Student: The target is an ACB domain-containing protein, with this sequence: MPSAEFEEKAKAVSNLKTRPDDDALLKLYGLYKQATVGDNNTDKPGMFDLKGKYKWQAWKDLEGTSQEDAEQQYIAFATELIEKDN

The starting nanobody, numbered sequentially rather than by an antibody scheme, is: QVQLVESGGGLVQAGGSLRLSCAASGFTSSISSMAWFRRAPGKEREFVAAIRWRSSISFYTDSVKGRFTISRDHAKNTVSLQMNSLRPEDTAVYYCAAYDLAKDLDSDEEIIYWGQGTRVTVSA

A model of the two together, with the target as the first chain:
Amino acid sequence: MPSAEFEEKAKAVSNLKTRPDDDALLKLYGLYKQATVGDNNTDKPGMFDLKGKYKWQAWKDLEGTSQEDAEQQYIAFATELIEKDN
Amino acid sequence: QVQLVESGGGLVQAGGSLRLSCAASGFTSSISSMAWFRRAPGKEREFVAAIRWRSSISFYTDSVKGRFTISRDHAKNTVSLQMNSLRPEDTAVYYCAAYDLAKDLDSDEEIIYWGQGTRVTVSA
Repeated sequence: MPSAEFEEKAKAVSNLKTRPDDDALLKLYGLYKQATVGDNNTDKPGMFDLKGKYKWQAWKDLEGTSQEDAEQQYIAFATELIEKDN
Repeated sequence: QVQLVESGGGLVQAGGSLRLSCAASGFTSSISSMAWFRRAPGKEREFVAAIRWRSSISFYTDSVKGRFTISRDHAKNTVSLQMNSLRPEDTAVYYCAAYDLAKDLDSDEEIIYWGQGTRVTVSA
């Protein structure tokens, strides 16, 4: 189950002054899903759904990472983004 | 009005390589991704590879992973597909596509622009 710190960081990154780049947003998404759900066992998105494909892969690439480890990686990365936002 | 022109198609022996290129004109800052699709004779169009325009994030269909590489060049407004270890089943017309974000702020819709295609034939 996600910690209070995880939830605090998730809320904070949704309120950043400057939008993170696409690489950062996909990394946050993948780690969030791995931490809250675990491994990606969903079907691949449809043929034309590129945004879905990128998100699906960002999560799938974390297969085998424990929910606890994904939570810690999320917290660390989110903290880095928050500090860069000033 | 985005216009896409593919080049680099041709005839190649199995095991060979080709590099496809797609030049974009009328490119706007709202283009989110570029992609390659293909249509084999008698079959429906299928996805091959995509790349986010403002990052190096890419996605490949399983049958081409490890053999094909998608890349982009912002200075030339081009996307390329390096195709290695080609097989006869890769024979198809290859289409470049550009994904443009819809202006509706509450919509996830994207507009897709298509090129005319370039033919790749892989002989046994």

Tutor: Nothing here is measured; all structures and effects on binding are computed predictions.

Student: In the first round, what does changing the binder's isoleucine 57 to asparagine do?

Tutor: It is predicted to destabilize the complex. Ile57, in CDR2, rests against the target's Asp23, Leu26 and Tyr54. A polar amide probably suits that partly greasy patch less well, though the mutant cannot be placed reliably. The starting design remains the parent, the best so far and the base for the next mutation.

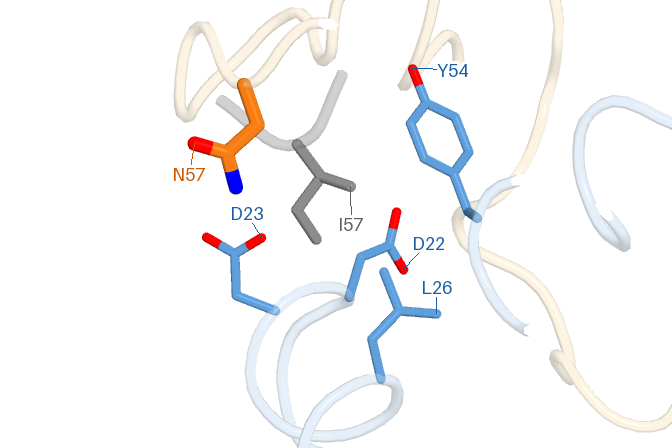
Isoleucine 57 (gray, old) to asparagine (orange, new), with target residues Asp22, Asp23, Leu26 and Tyr54 in blue. Only one of the repeated predictions is pictured each time, with dashes for its possible hydrogen bonds; the text counts only contacts that most of the models share.

Student: What about tyrosine 99 to valine, in CDR3?

Tutor: Predicted binding is reduced, so the parent stays. Tyr99 hydrogen-bonds to the backbone of the target's Phe48 and touches its Leu50. Valine is shorter and has no hydroxyl, a plausible cause, but the mutant's binding mode is uncertain.

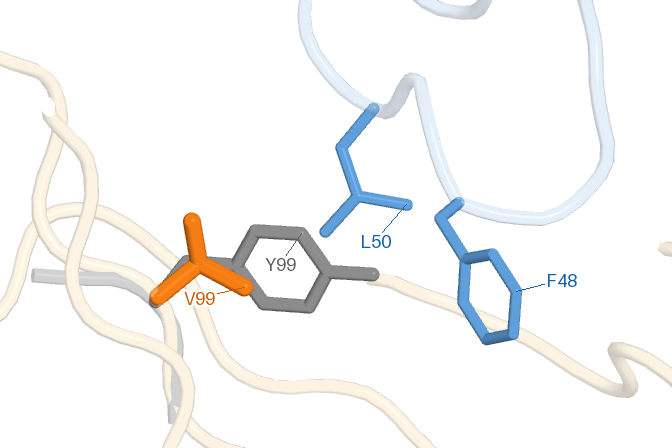
Tyrosine 99 to valine, overlaid on the parent's pose beside target Phe48 and Leu50.

Student: And glutamate 110 to tryptophan, in the same loop?

Tutor: That variant is predicted to bind more weakly and is dropped. Glu110 only grazes the target's Lys51. With no dependable structure for the mutant, the contacts do not explain the loss.

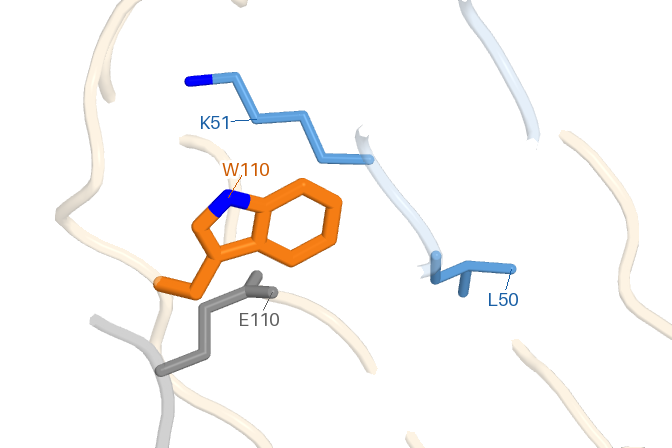
Glutamate 110 to tryptophan, near target Leu50 and Lys51.

Student: How does phenylalanine 59 to isoleucine fare?

Tutor: Predicted affinity increases, and this becomes the parent. In CDR2, Phe59 lies against the target's Lys53, Tyr54, Trp56 and Gln57; isoleucine keeps all but Trp56. Elsewhere, binder Glu46 now meets target Met47, and binder Lys65 no longer sits near the similarly charged target Lys44. The smaller hydrophobic side chain may let the nanobody settle more comfortably.

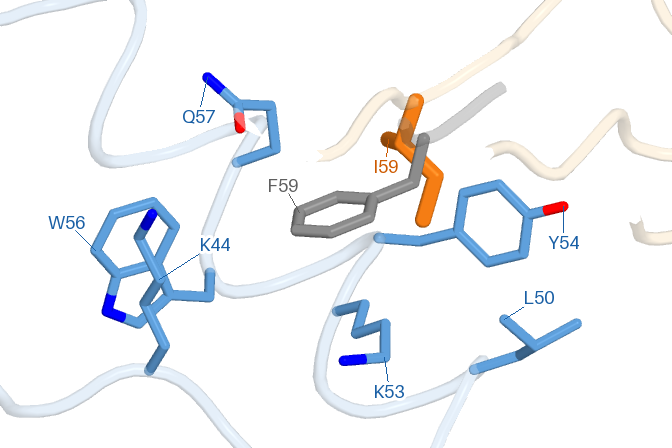
Phenylalanine 59 to isoleucine, with target residues including Lys53, Tyr54, Trp56 and Gln57.

Student: Staying in CDR2, what does arginine 52 to leucine do?

Tutor: It is predicted to stabilize the complex and is carried forward with Ile59. Leucine gives up arginine's salt bridge to the target's Asp22 but still leans on its Tyr54 and keeps a backbone hydrogen bond there. Binder Ser33 gains packing against that tyrosine, and binder Leu105 gains a backbone hydrogen bond to target Lys55. Exposed salt bridges often contribute little because water competes for the charges, so a compact nonpolar neighbor for the ring may be worth more.

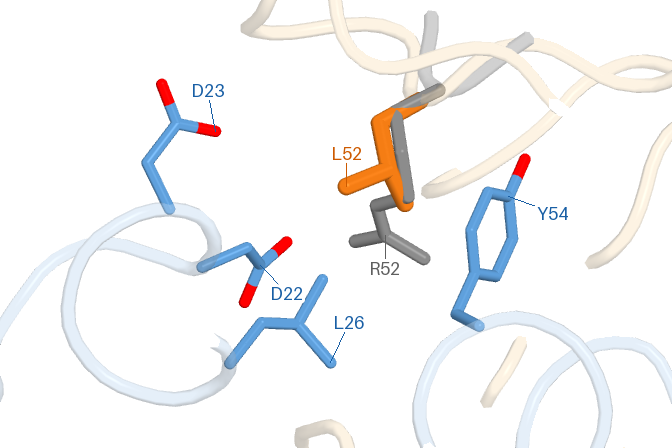
Arginine 52 to leucine, beside target Asp22, Asp23, Leu26 and Tyr54.

Student: What happens with tyrosine 99 to arginine?

Tutor: Predicted affinity decreases sharply, and Tyr99 stays. No trustworthy arrangement emerges for the mutant. My inference is that a flexible, charged side chain is a poor substitute for a ring beside the target's nonpolar Phe48 and Leu50.

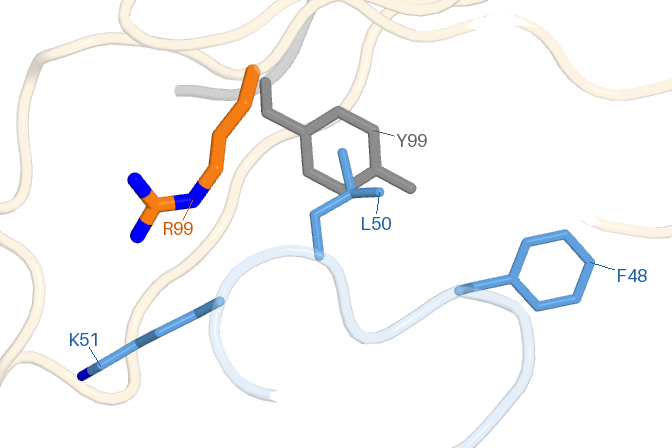
Tyrosine 99 to arginine, with target Phe48, Leu50 and Lys51.

Student: And leucine 101 to isoleucine, in CDR3?

Tutor: Predicted binding is essentially unchanged, so the parent is retained. Leu101 touches the target's Lys51, whereas isoleucine finds no lasting partner. Binder Leu105 loses its contacts with target Leu26 and Lys55, but binder Glu110 also stops crowding the negative charge of target Asp49. These effects may offset each other.

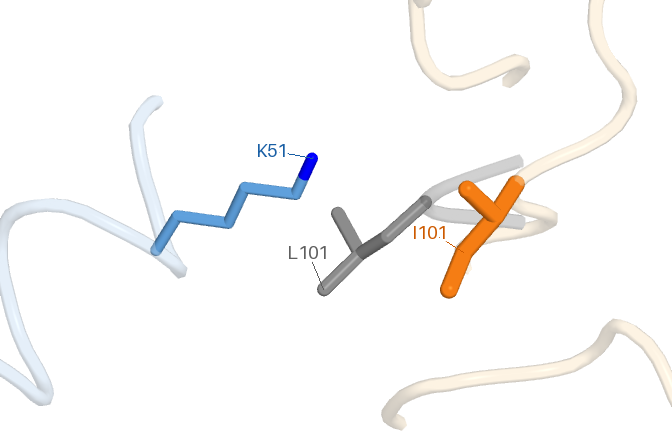
Leucine 101 to isoleucine, near target Lys51.

Student: What about serine 33 to valine, in CDR1?

Tutor: This mutant is predicted to bind far more weakly and is discarded. Ser33 sits against the target's Tyr54 and hydrogen-bonds to it. Valine removes the hydroxyl and adds branched bulk. Either could be responsible, and the modelled complex is too uncertain to say which.

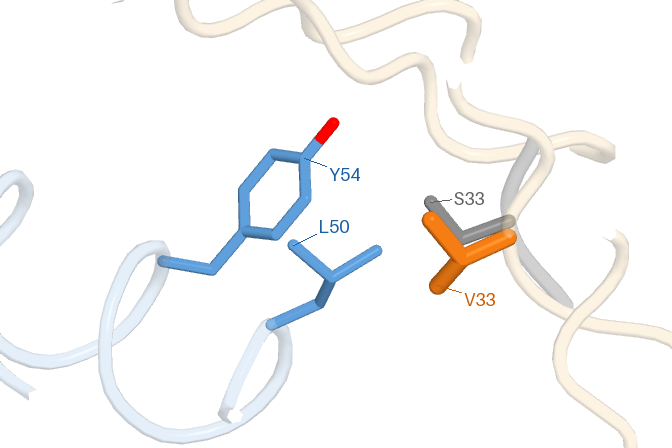
Serine 33 to valine, beside target Leu50 and Tyr54.

Student: How about aspartate 106 to glutamine?

Tutor: Predicted affinity stays about level, and the parent stands. In CDR3, Asp106 forms a salt bridge with the target's Lys55, while glutamine makes no persistent contact. Binder Leu105 and Ser107 lose contacts too, though binder Glu110 comes to rest on target Lys51. The salt bridge appears dispensable.

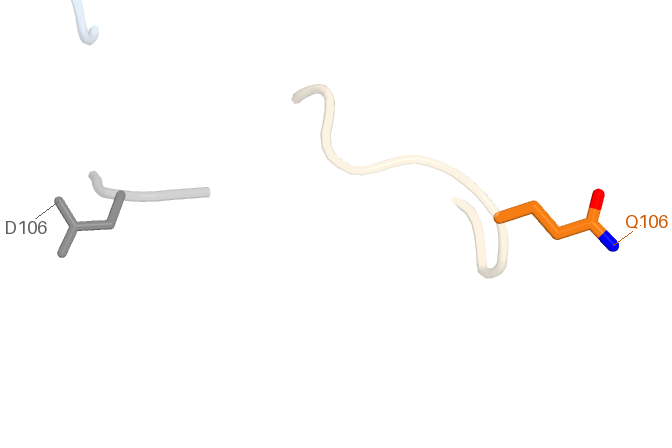
Aspartate 106 to glutamine, with the parent overlaid on the new pose and no target residue near enough to draw.

Student: What does tyrosine 99 to phenylalanine do?

Tutor: It is predicted to destabilize the complex, so it is not kept. The ring still touches the target's Leu50, but the hydrogen bond to the backbone of its Phe48 disappears, as does binder Leu105's backbone bond to target Lys55. Since the mutation removes only the hydroxyl, that group seems to matter in its own right.

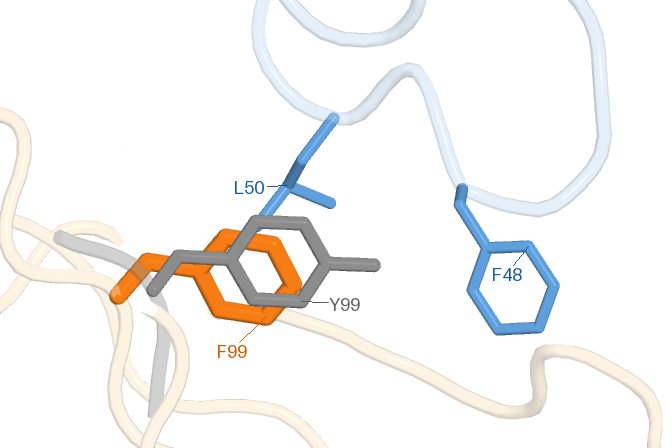
Tyrosine 99 to phenylalanine, with target Phe48 and Leu50.

Student: And leucine 101 to phenylalanine?

Tutor: Predicted binding is improved, and Phe101 joins Leu52 and Ile59 in the parent. Leucine reaches only the target's Lys51; the ring spreads across its Leu50, Lys51 and Tyr54, and a backbone hydrogen bond to Lys51 appears. More of CDR3 engages as well: binder Asp104 meets target Leu25, binder Leu105 meets target Tyr54, and binder Ser107 gains a hydrogen bond to target Lys51. The broader side chain probably fills spare space and helps seat the loop.

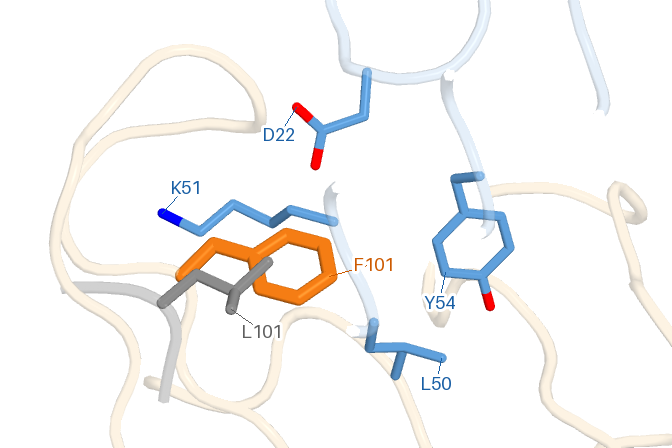
Leucine 101 to phenylalanine, among target Asp22, Leu50, Lys51 and Tyr54.

Student: What comes of tyrosine 99 to glutamine?

Tutor: Predicted binding is greatly reduced, and the parent keeps its tyrosine. Glutamine still touches the target's Leu50 but misses the hydrogen bond to its Phe48 backbone. Binder Ala35 replaces Ala50 against that leucine, binder Phe101 loses its backbone bond to target Lys51, and binder Asp104 loses a salt bridge to target Arg19. Together with valine, arginine and phenylalanine, this suggests the position needs both a rigid ring and the hydroxyl it holds in place.

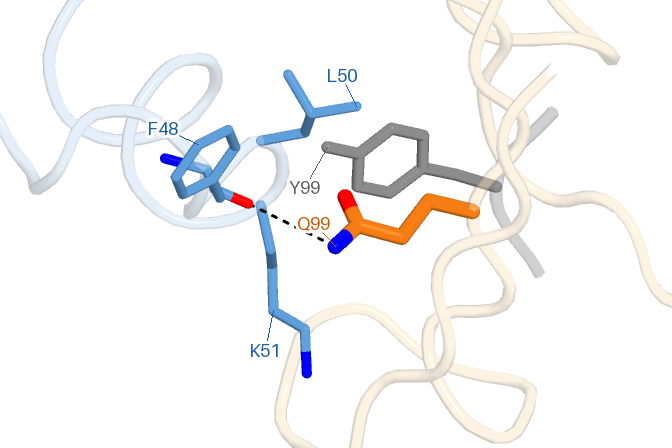
Tyrosine 99 to glutamine, near target Phe48, Leu50 and Lys51.

Student: What about leucine 105 to glycine, also in CDR3?

Tutor: There is little change in predicted affinity, and the parent stays. Leu105 lies against the target's Asp22, Leu26, Lys51 and Tyr54, with backbone hydrogen bonds to its Asp22 and Lys55. Glycine holds none of these steadily, and binder Phe101, Asp104 and Asp106 lose interactions too. The contacts do not explain why this costs so little, a reminder that a well-connected residue need not be essential.

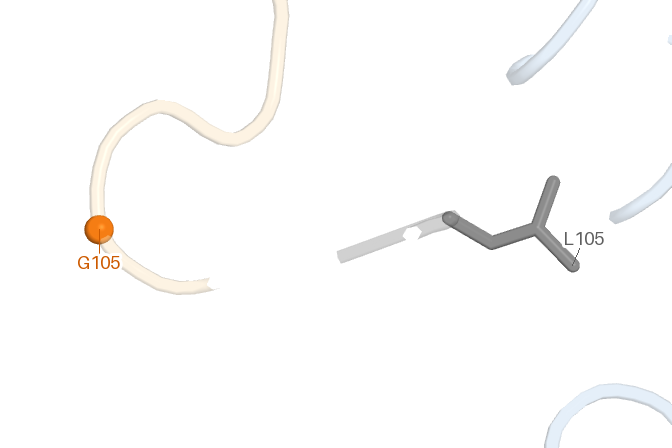
Leucine 105 to glycine, with the parent superimposed on the new pose and no target residue within drawing range.

Student: How does isoleucine 51 to tyrosine fare, back in CDR2?

Tutor: It is predicted to bind about as tightly as the parent and is not adopted. Both residues make a backbone hydrogen bond to the target's Tyr54, which may be why the side chain matters little. Binder Ile57 slips off target Leu26, and binder Asp104 off target Leu25, without evident cost.

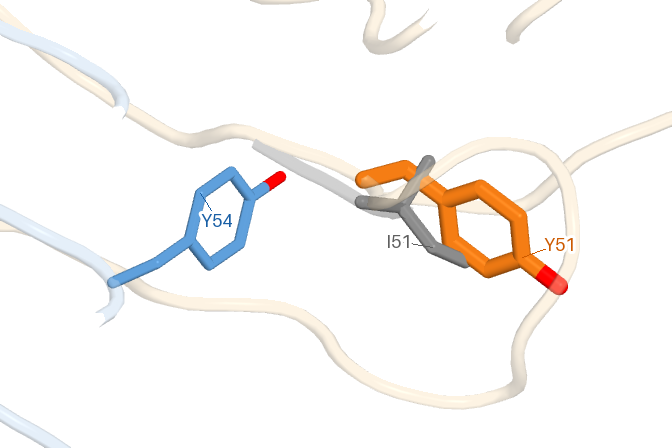
Isoleucine 51 to tyrosine, with target Tyr54.

Student: And leucine 105 to phenylalanine?

Tutor: Predicted binding is about the same, so leucine remains. The ring keeps leucine's packing partners and adds the target's Lys55, but the backbone bond to its Asp22 goes, as does binder Asp104's contact with target Leu25. With glycine also tolerated, size seems unimportant here.

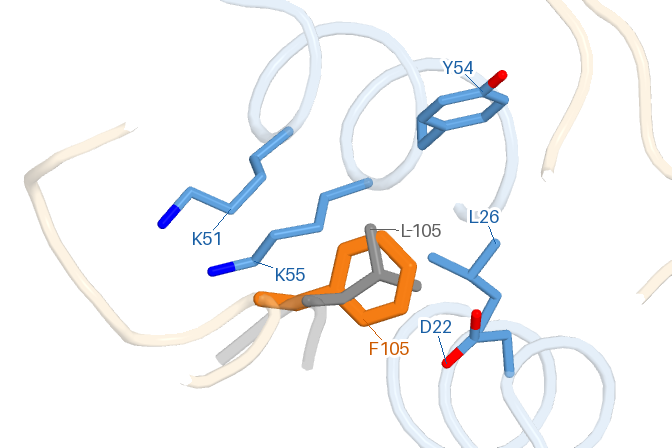
Leucine 105 to phenylalanine, among target Asp22, Leu26, Lys51, Tyr54 and Lys55.

Student: What does glutamate 110 to glutamine do?

Tutor: Predicted affinity hardly moves, and the parent is unchanged. Glu110 touches the target's Lys51 but sits near its negatively charged Asp49. Neutral glutamine touches both, and hydrogen-bonds to that aspartate and to the backbone of target Leu50 and Lys51. That looks favorable, but binder Asp104 and Leu105 lose contact with target Leu25 and Tyr54 respectively, perhaps cancelling the benefit.

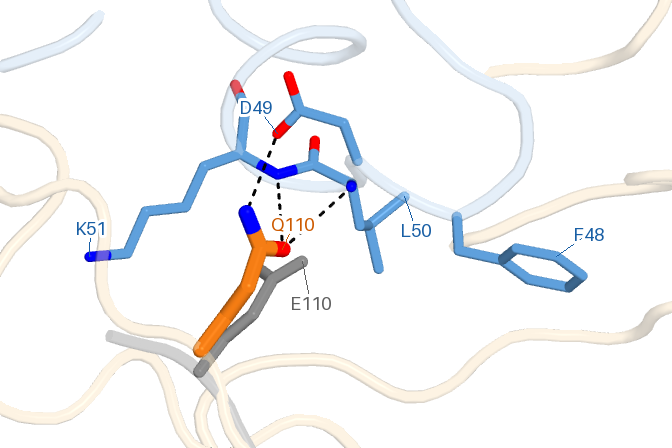
Glutamate 110 to glutamine, beside target Phe48, Asp49, Leu50 and Lys51.

Student: What about phenylalanine 101 to aspartate?

Tutor: The mutant is predicted to bind more weakly, so Phe101 stays. Aspartate forms a salt bridge with the target's Lys51 but gives up the ring's packing across its Leu50, Lys51 and Tyr54, along with the backbone bond. Binder Tyr99 gains contact with target Phe48, while binder Asp104 parts from target Arg19 and Leu25, and binder Leu105 no longer rests on target Asp22. A charge pair apparently cannot replace broad nonpolar coverage here.

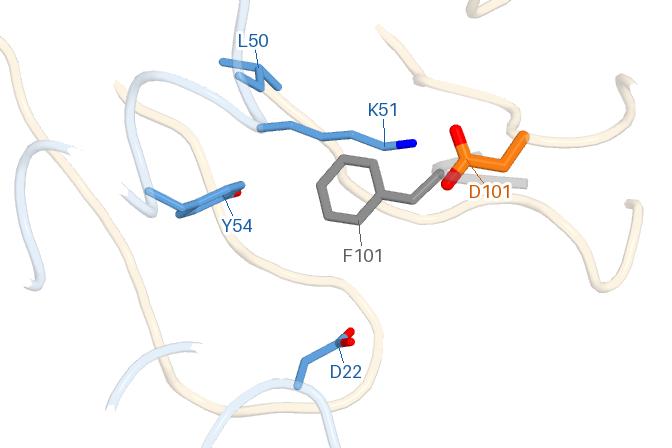
Phenylalanine 101 to aspartate, with target Asp22, Leu50, Lys51 and Tyr54.

Student: Which design comes out best overall?

Tutor: The one combining phenylalanine 59 to isoleucine, arginine 52 to leucine and leucine 101 to phenylalanine. It is predicted to bind far more tightly than the starting nanobody, and its interface is modelled with confidence. Its sequence is: QVQLVESGGGLVQAGGSLRLSCAASGFTSSISSMAWFRRAPGKEREFVAAILWRSSISIYTDSVKGRFTISRDHAKNTVSLQMNSLRPEDTAVYYCAAYDFAKDLDSDEEIIYWGQGTRVTVSA

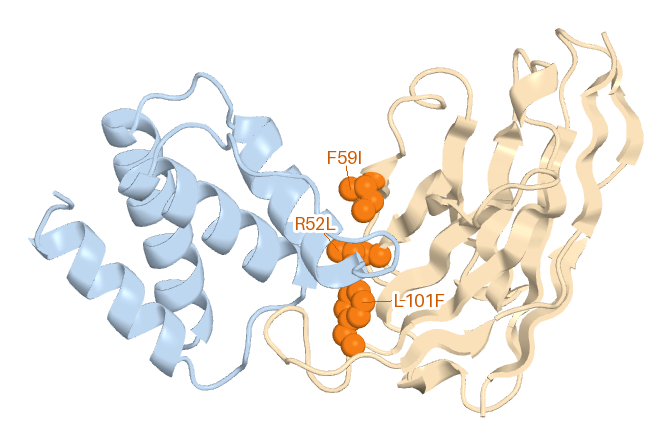
The whole final complex, with the target pale blue, the binder pale orange and the side chains that differ from the start as orange spheres.

Student: So what does this target want from a binder?

Tutor: The predictions favor nonpolar coverage of the target's helical Leu50, Lys51 and Tyr54, supported by well-placed hydroxyls. On the binder, that means an aromatic ring at 101, aliphatic side chains at 52, 57 and 59, a small serine at 33 against the target's tyrosine, and tyrosine at 99 to reach the backbone of target Phe48. The binder's framework residues Phe37, Phe47 and Trp114 extend that coverage over target Met47, Phe48 and Leu50, though no round tests them.

The predictions disfavor replacing binder Tyr99, even with phenylalanine, and introducing valine at 33, asparagine at 57, aspartate at 101 or tryptophan at 110. Binder positions 51, 105 and 106 tolerate the changes tried. At both 52 and 101, they prefer a well-fitting hydrophobic side chain to one that offers a salt bridge.